The target is the urease accessory protein UreD from Enterobacteriaceae.

Target sequence: MNGCRRTPFFFPGARANLQTIFHLCATSTLLAWDLLCLGRPVMGETFSHGTLANRLEVWVDETPLLVERLRLADGQLACIAQRPWIGTLLFYPASETLLDGVRERLAGLASYAGASLTDGLLTVRFLSDDNLLCQRAMRDIWQFMRPHLTGKPPVPPRIWLT

Starting minibinder sequence: SLFLRLQMVIISSGDKLYEIVFRLDFDLENDSLEDIADKLEEITEESGDDLPVEVEAGKKSLRVVEEIKDDDFYFKKEITIDFDD

Predicted structure:
Amino acid sequence: MNGCRRTPFFFPGARANLQTIFHLCATSTLLAWDLLCLGRPVMGETFSHGTLANRLEVWVDETPLLVERLRLADGQLACIAQRPWIGTLLFYPASETLLDGVRERLAGLASYAGASLTDGLLTVRFLSDDNLLCQRAMRDIWQFMRPHLTGKPPVPPRIWLT
Amino acid sequence: SLFLRLQMVIISSGDKLYEIVFRLDFDLENDSLEDIADKLEEITEESGDDLPVEVEAGKKSLRVVEEIKDDDFYFKKEITIDFDD
């Protein structure tokens, strides 16, 4: 069953720092998809040692619409409810009508997903222990939002088909 | 392990459009920082000159920077990983 366990390099002492910054102008359009996994959940492995610092900023002109930090140390995963998959979608510009549409698509997933709208920035967050369900939800939201922001039909990129 | 499975960014301003699709896995199944760095450099070569990704790999460290500077917008993603001695 576990031939891969001959190389048990879990990187328990890793210190990871992730920083993502968007500076946009008012006429910009942004669609962003990010999915992060802690440990190797398929192998029953958790992120028990080391640290993660993740910073996300979105600015429009001189206004910060989102400044967010996540810090995890040595198995202190309470702020992410011990869920190893962390998904983020960002959409700009968005509206209350689009937020409603996104929330309707998240309704069955509300316990691990949520959406907010701040000054035209729509942020969707996922905390999940089910990778396939999480990615399906993220794809549904992306396909809903893309025509409204780009005018193009909702066609998945080929990388989703693999 | 820590890994980023899929990053997809579409940014436009005026007539300019950037579509960035980047998949990065820091999986222990790849065995070494050198292997990870090689895969990242292969991705940057396939992306061409329009997707500036810098990769620096040491014995116990990895730094990846993706950055786009334009008159109307700025994007940066930086990943640094260090391991204890």

All structures and binding changes described here are computed predictions, not measurements.

The first design changes the binder by F73L+K76T+E78M and is predicted to bind more weakly than the starting sequence. Binder F73 rests against target L24, which the smaller leucine only grazes. T76 and M78 keep their backbone hydrogen bonds to target I21 and Q19, and the methionine adds side-chain contact with Q19. No single change can be blamed, and the start remains the parent sequence, which is replaced only when a design improves on it.

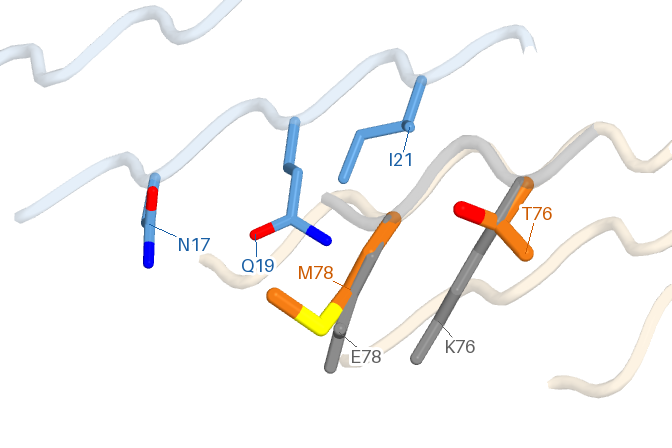
E78M and K76T beside target N17, Q19 and I21, with old side chains gray, new ones orange and target residues blue. Each close-up shows one of several predicted models, with close polar atoms joined by dashes; the text counts only contacts that most of the models share.

Q7D+L17A+V21K leaves predicted binding about the same. D7 puts a negative charge near target D34, A17 loses a faint contact with target K152, and K21 gives up the valine's packing against target I159. Binder K77 also leaves target T20. These look like costs, so the contacts do not explain the even result.

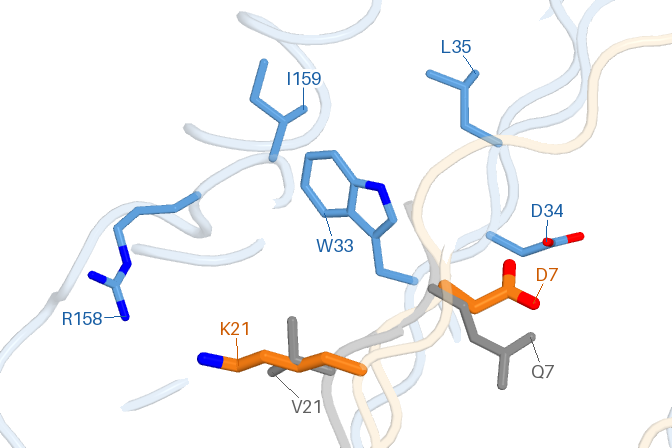
Q7D and V21K with target W33, D34 and I159.

With L6M+I11V+D72E, the design is predicted to bind about as tightly as the parent sequence. M6 loses the backbone hydrogen bond to target L35, and the shorter V11 no longer nestles against target F22 and L30. E72, like the aspartate before it, only brushes the target. The interface appears to tolerate these local losses.

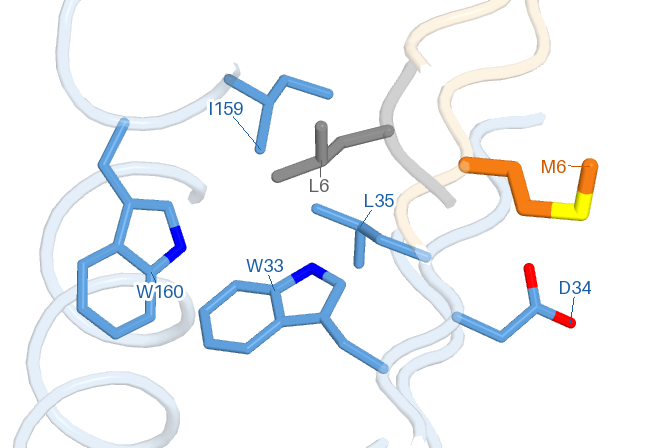
L6M among target W33, D34, L35 and I159.

L4Y+E29V+F83L makes no real difference to predicted binding. Binder positions 4 and 29 lose contacts that were already marginal, while L83 keeps target A14 but lets go of target F11. The binder settles in a different position, and its D72 gains a backbone hydrogen bond to target C25, perhaps offsetting the losses.

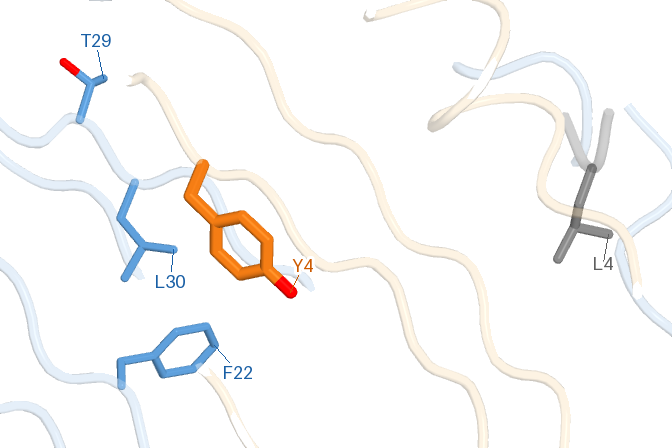
L4Y, with the old binder overlaid on the new pose and target F22, T29 and L30 drawn.

The design carrying V21I+I81D is predicted to bind more weakly. Both positions keep their partners, target I159 and A16 respectively. Valine to isoleucine is conservative, whereas D81 sets a charge against a nonpolar alanine. Shielding a carboxylate from water is costly, which makes I81D the likelier cause, though it is not tested alone.

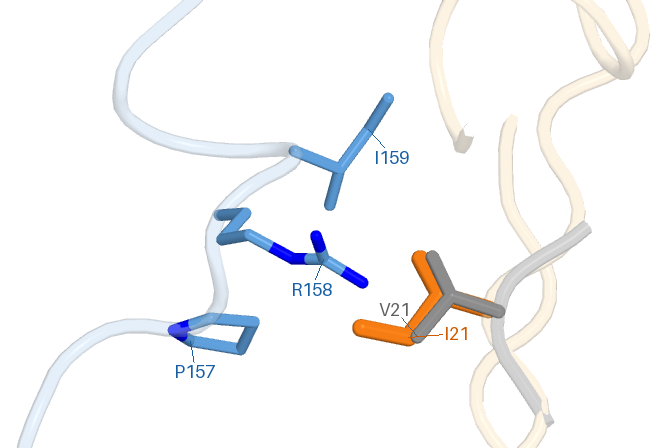
V21I next to target P157, R158 and I159.

For L4N+M8T+R23T, predicted binding holds level. Binder M8 lies against target W33, W142, P157 and W160 and bonds to the W33 backbone, and threonine keeps none of this. N4 makes no lasting contact, and position 23 trades target I159 for L35 as the binder moves. Why so much lost packing goes unpenalized is unclear.

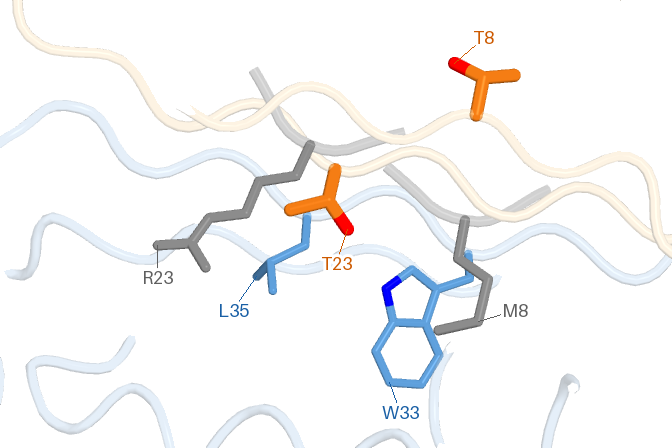
M8T and R23T near target W33 and L35, with the old binder overlaid on the new pose.

L4F+L28M+D72S is predicted to bind much as the parent sequence does. In a shifted arrangement, F4 reaches target W85 and M28 settles against target F11, where both leucines had only glancing contacts. S72 stays loosely associated with the target. Extra hydrophobic contact does not necessarily bring a predicted gain.

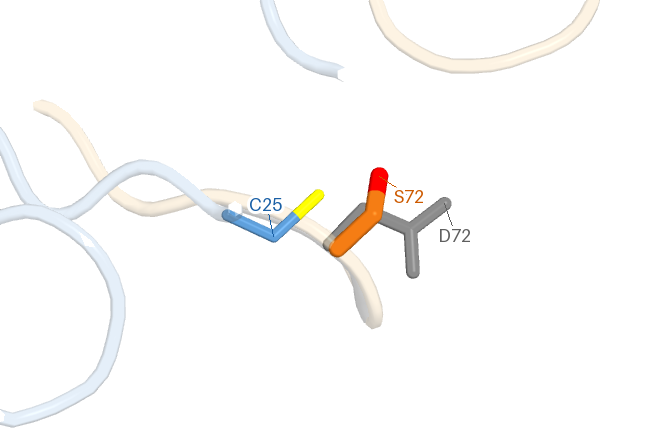
D72S beside target C25.

After D72Q+K77E, predicted binding is essentially unchanged. Q72 forms a backbone hydrogen bond with target C25. Reversing the charge at position 77 removes a salt bridge to target D34 and packing against target T20. Meanwhile, binder R5 bonds to target T20 and binder L4 to the backbone of target C37, so gains and losses may cancel.

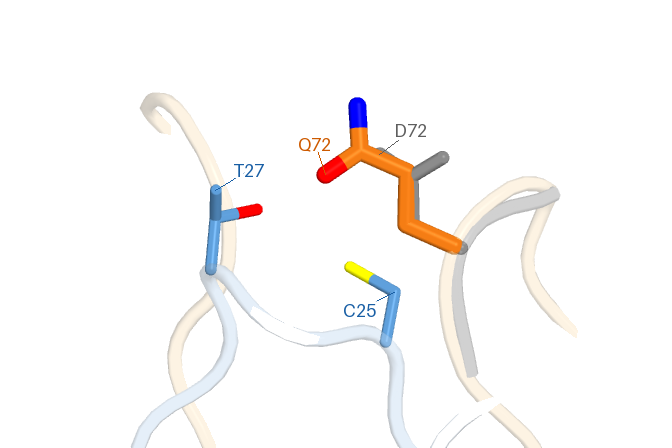
D72Q with target C25 and T27.

F3Y+R23F+F73A gives a design on a par with the parent sequence in predicted binding. Y3 spreads over target C37, G39 and R40 but loses the backbone bond to C37. Position 23 switches from target I159 to L35 as the binder repositions, and A73 scarcely reaches target L24. An aromatic ring at binder position 73 thus seems dispensable, at least in this combination.

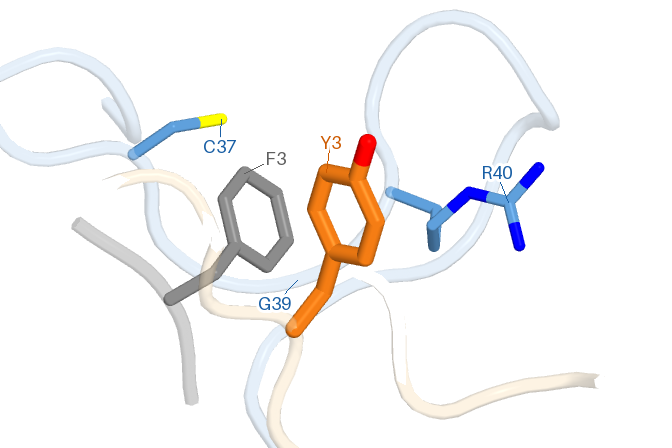
F3Y by target C37, G39 and R40, with the old binder overlaid on the new pose.

With L4F+F75L, the binder is predicted to bind more weakly. Position 4 touches the target only lightly, before and after. L75 still meets target F22, but an aromatic pairing is gone, and binder K77 loses target T20 and D34. Since L4F was tolerated in an earlier combination, suspicion falls on F75L.

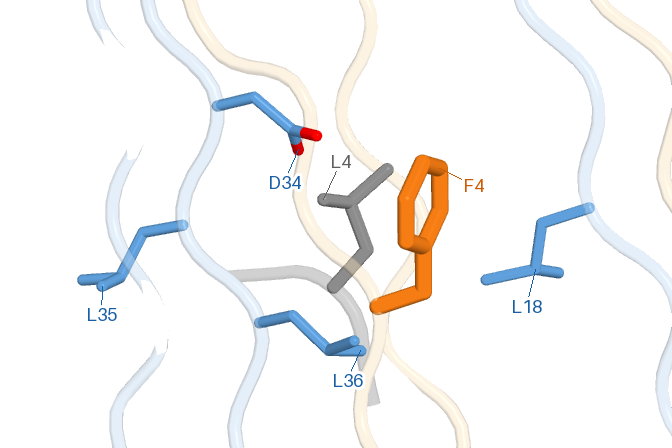
L4F with target L18, D34, L35 and L36.

L2V+E19D+E29L is predicted to bind neither more tightly nor more weakly. Binder position 2 leaves target L36 and tucks against target L38, F47 and L52. Aspartate is one carbon shorter than glutamate, and D19 no longer forms the salt bridge to target R146. L29 only skims target F11 and H49. The new packing, along with a backbone bond from binder D72 to target C25, may make up for the lost charge pair.

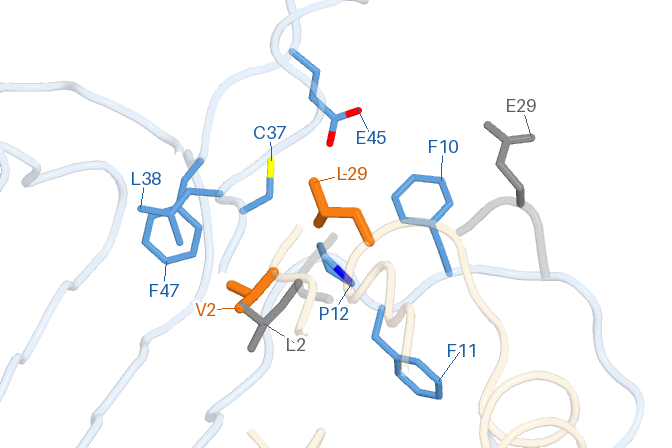
L2V and E29L with target F11, L38 and F47.

Predicted binding stays about level with L2A+D84P. A2 gives up target L36 but bonds to the backbone of target G39 and lies against R40, while binder S1 picks up target F47, S48 and H49. At the other end of the chain, P84 exchanges a salt bridge to target R15 for contact with target G13. Binder K77 also parts from target T20 and D34, so the trades plausibly balance.

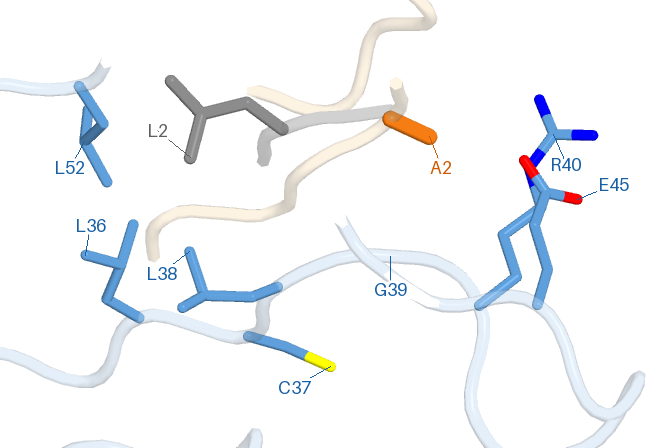
L2A among target L36, G39 and R40.

E29L+F75L is predicted to bind more weakly than the parent sequence. L29 gains hydrophobic contact with target F10, while L75 stays on target F22 and binder K77 again loses its salt bridge to target D34. Other designs tolerate both E29L and the loss of that bridge, so the missing ring at position 75 is the more plausible cause in both designs that carry F75L.

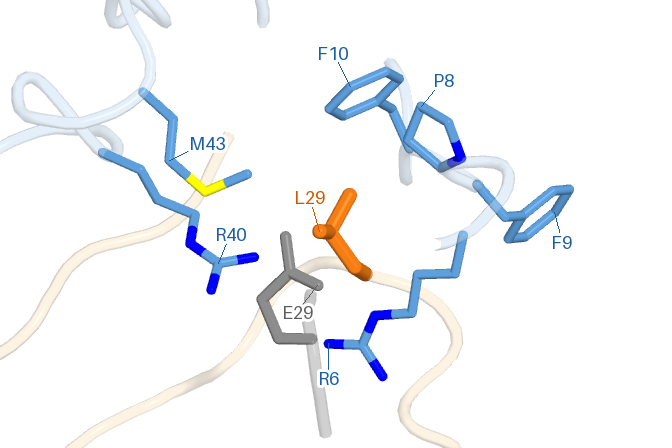
E29L near target F10 and R40, with the old binder overlaid on the new pose.

With K76Y+K77N, the design is predicted to bind more tightly. Y76 keeps the backbone hydrogen bond to target I21 and now also lays its side chain against that isoleucine, a nonpolar surface that should suit a ring better than a lysine. N77 replaces the salt bridge to target D34 and the packing on target T20 with a hydrogen bond to T20. The binder shifts, bringing its F3 against target L36 and L38 and its L2 into a backbone bond with target G39. The two changes cannot be credited separately, and both pass into the new parent sequence.

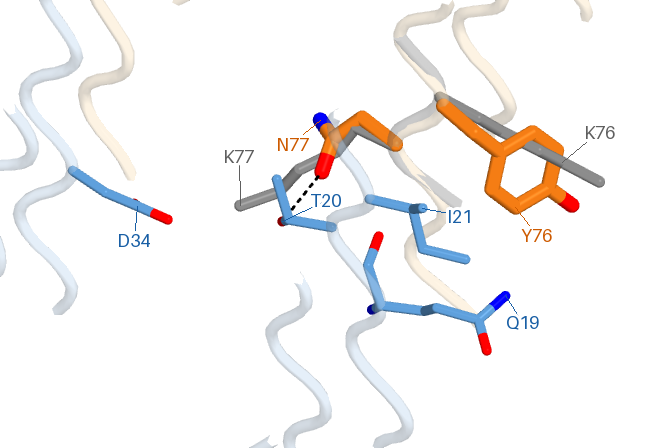
K76Y and K77N with target T20, I21 and D34.

Adding Q7N+S12P+L28I gives a design predicted to bind more weakly. In the parent sequence, binder S12 hydrogen bonds to target T29, L28 rests on target F10 and F11, and Q7 makes only faint contacts. None of the replacements holds on to the target, and as the binder moves, its I11 comes away from target F22 and L30. Proline lacks a backbone NH and fits poorly in a paired strand, so S12P is a reasonable suspect, although the other changes may contribute.

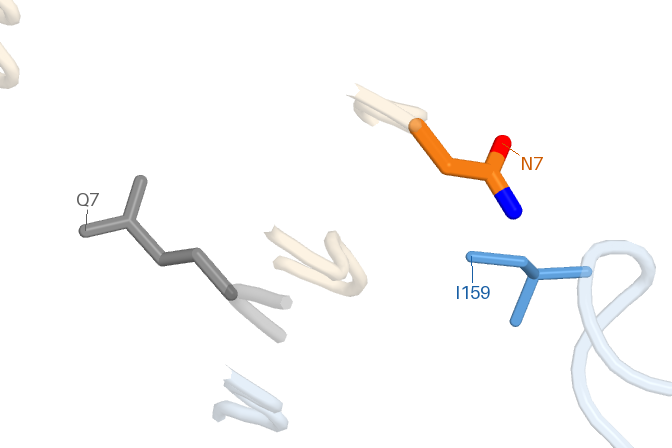
Q7N with target I159 drawn and the old binder overlaid on the new pose.

L6E+I10E+F83L is predicted to bind more tightly than the parent sequence. E6 keeps its backbone bond to target L35, trades packing on target I159 for L35, and adds a hydrogen bond to target W33. E10 retains target L31 and swaps contact with target W142 for a salt bridge to R146. L83, like the phenylalanine, sits against target A14. Each glutamate finds a polar partner, which may explain why charge suits these sites. F83L appeared earlier in a design with no predicted gain, which points to the glutamates without proving it. All three changes join the parent sequence.

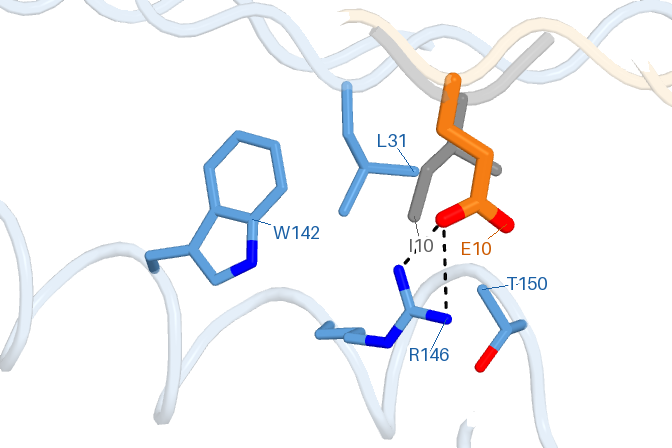
I10E with target L31, W142 and R146.

The design carrying L2I+L4I+S12L is predicted to bind more weakly. All three positions keep their backbone hydrogen bonds, and L12 adds packing against target T29 and T150. However, I2 loses the leucine's contacts with target A14 and F47, binder F3 leaves target L52, and binder E6 no longer bonds to target W33. Isoleucine branches closer to the backbone than leucine and may fit this stretch less well, but no change is isolated.

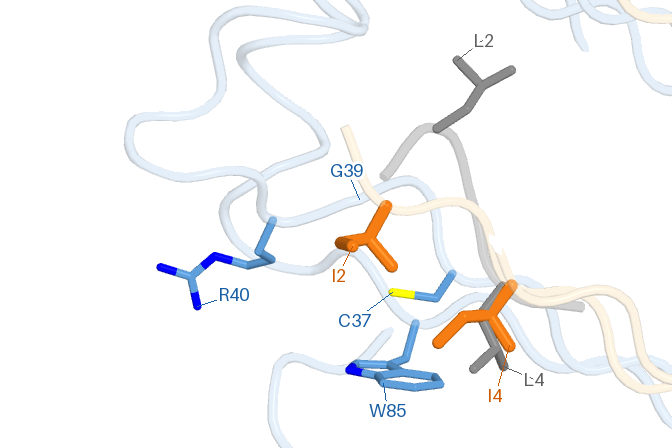
L2I and L4I by target C37, G39, R40 and W85, with the old binder overlaid on the new pose.

The best design overall carries L6E+I10E+K76Y+K77N+F83L. It is predicted to bind far more tightly than the starting sequence, with a confidently modelled interface.

Final sequence: SLFLREQMVEISSGDKLYEIVFRLDFDLENDSLEDIADKLEEITEESGDDLPVEVEAGKKSLRVVEEIKDDDFYFYNEITIDLDD

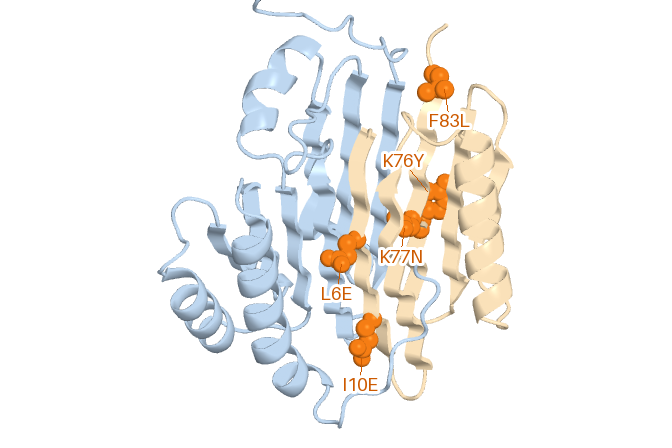
The whole final complex, with the target pale blue, the binder pale orange and the side chains that differ from the start as orange spheres.

The predictions favor a binder that pairs two strands with UreD through backbone hydrogen bonds. Binder positions 2 to 12 run along target G39 to T29, and positions 72 to 84 run along target C25 to G13. On this framework, the favored design places hydrophobic side chains on nonpolar patches: binder L2 and F3 around target A14, L36, L38, F47 and L52, aromatic F75 on target F22, and Y76 on target I21. Polar side chains are favored where they have a partner, with binder N77 at target T20, E6 at target W33 and E10 at target R146, although these gains come in combinations. The salt bridge from binder position 77 appears expendable, and positions 23 and 72 accept varied side chains.

The predictions argue most consistently against replacing the ring at binder position 75 with leucine. More tentatively, they disfavor a charge at position 81 against target A16, a proline at position 12, and the combination of isoleucines at positions 2 and 4 with leucine at 12.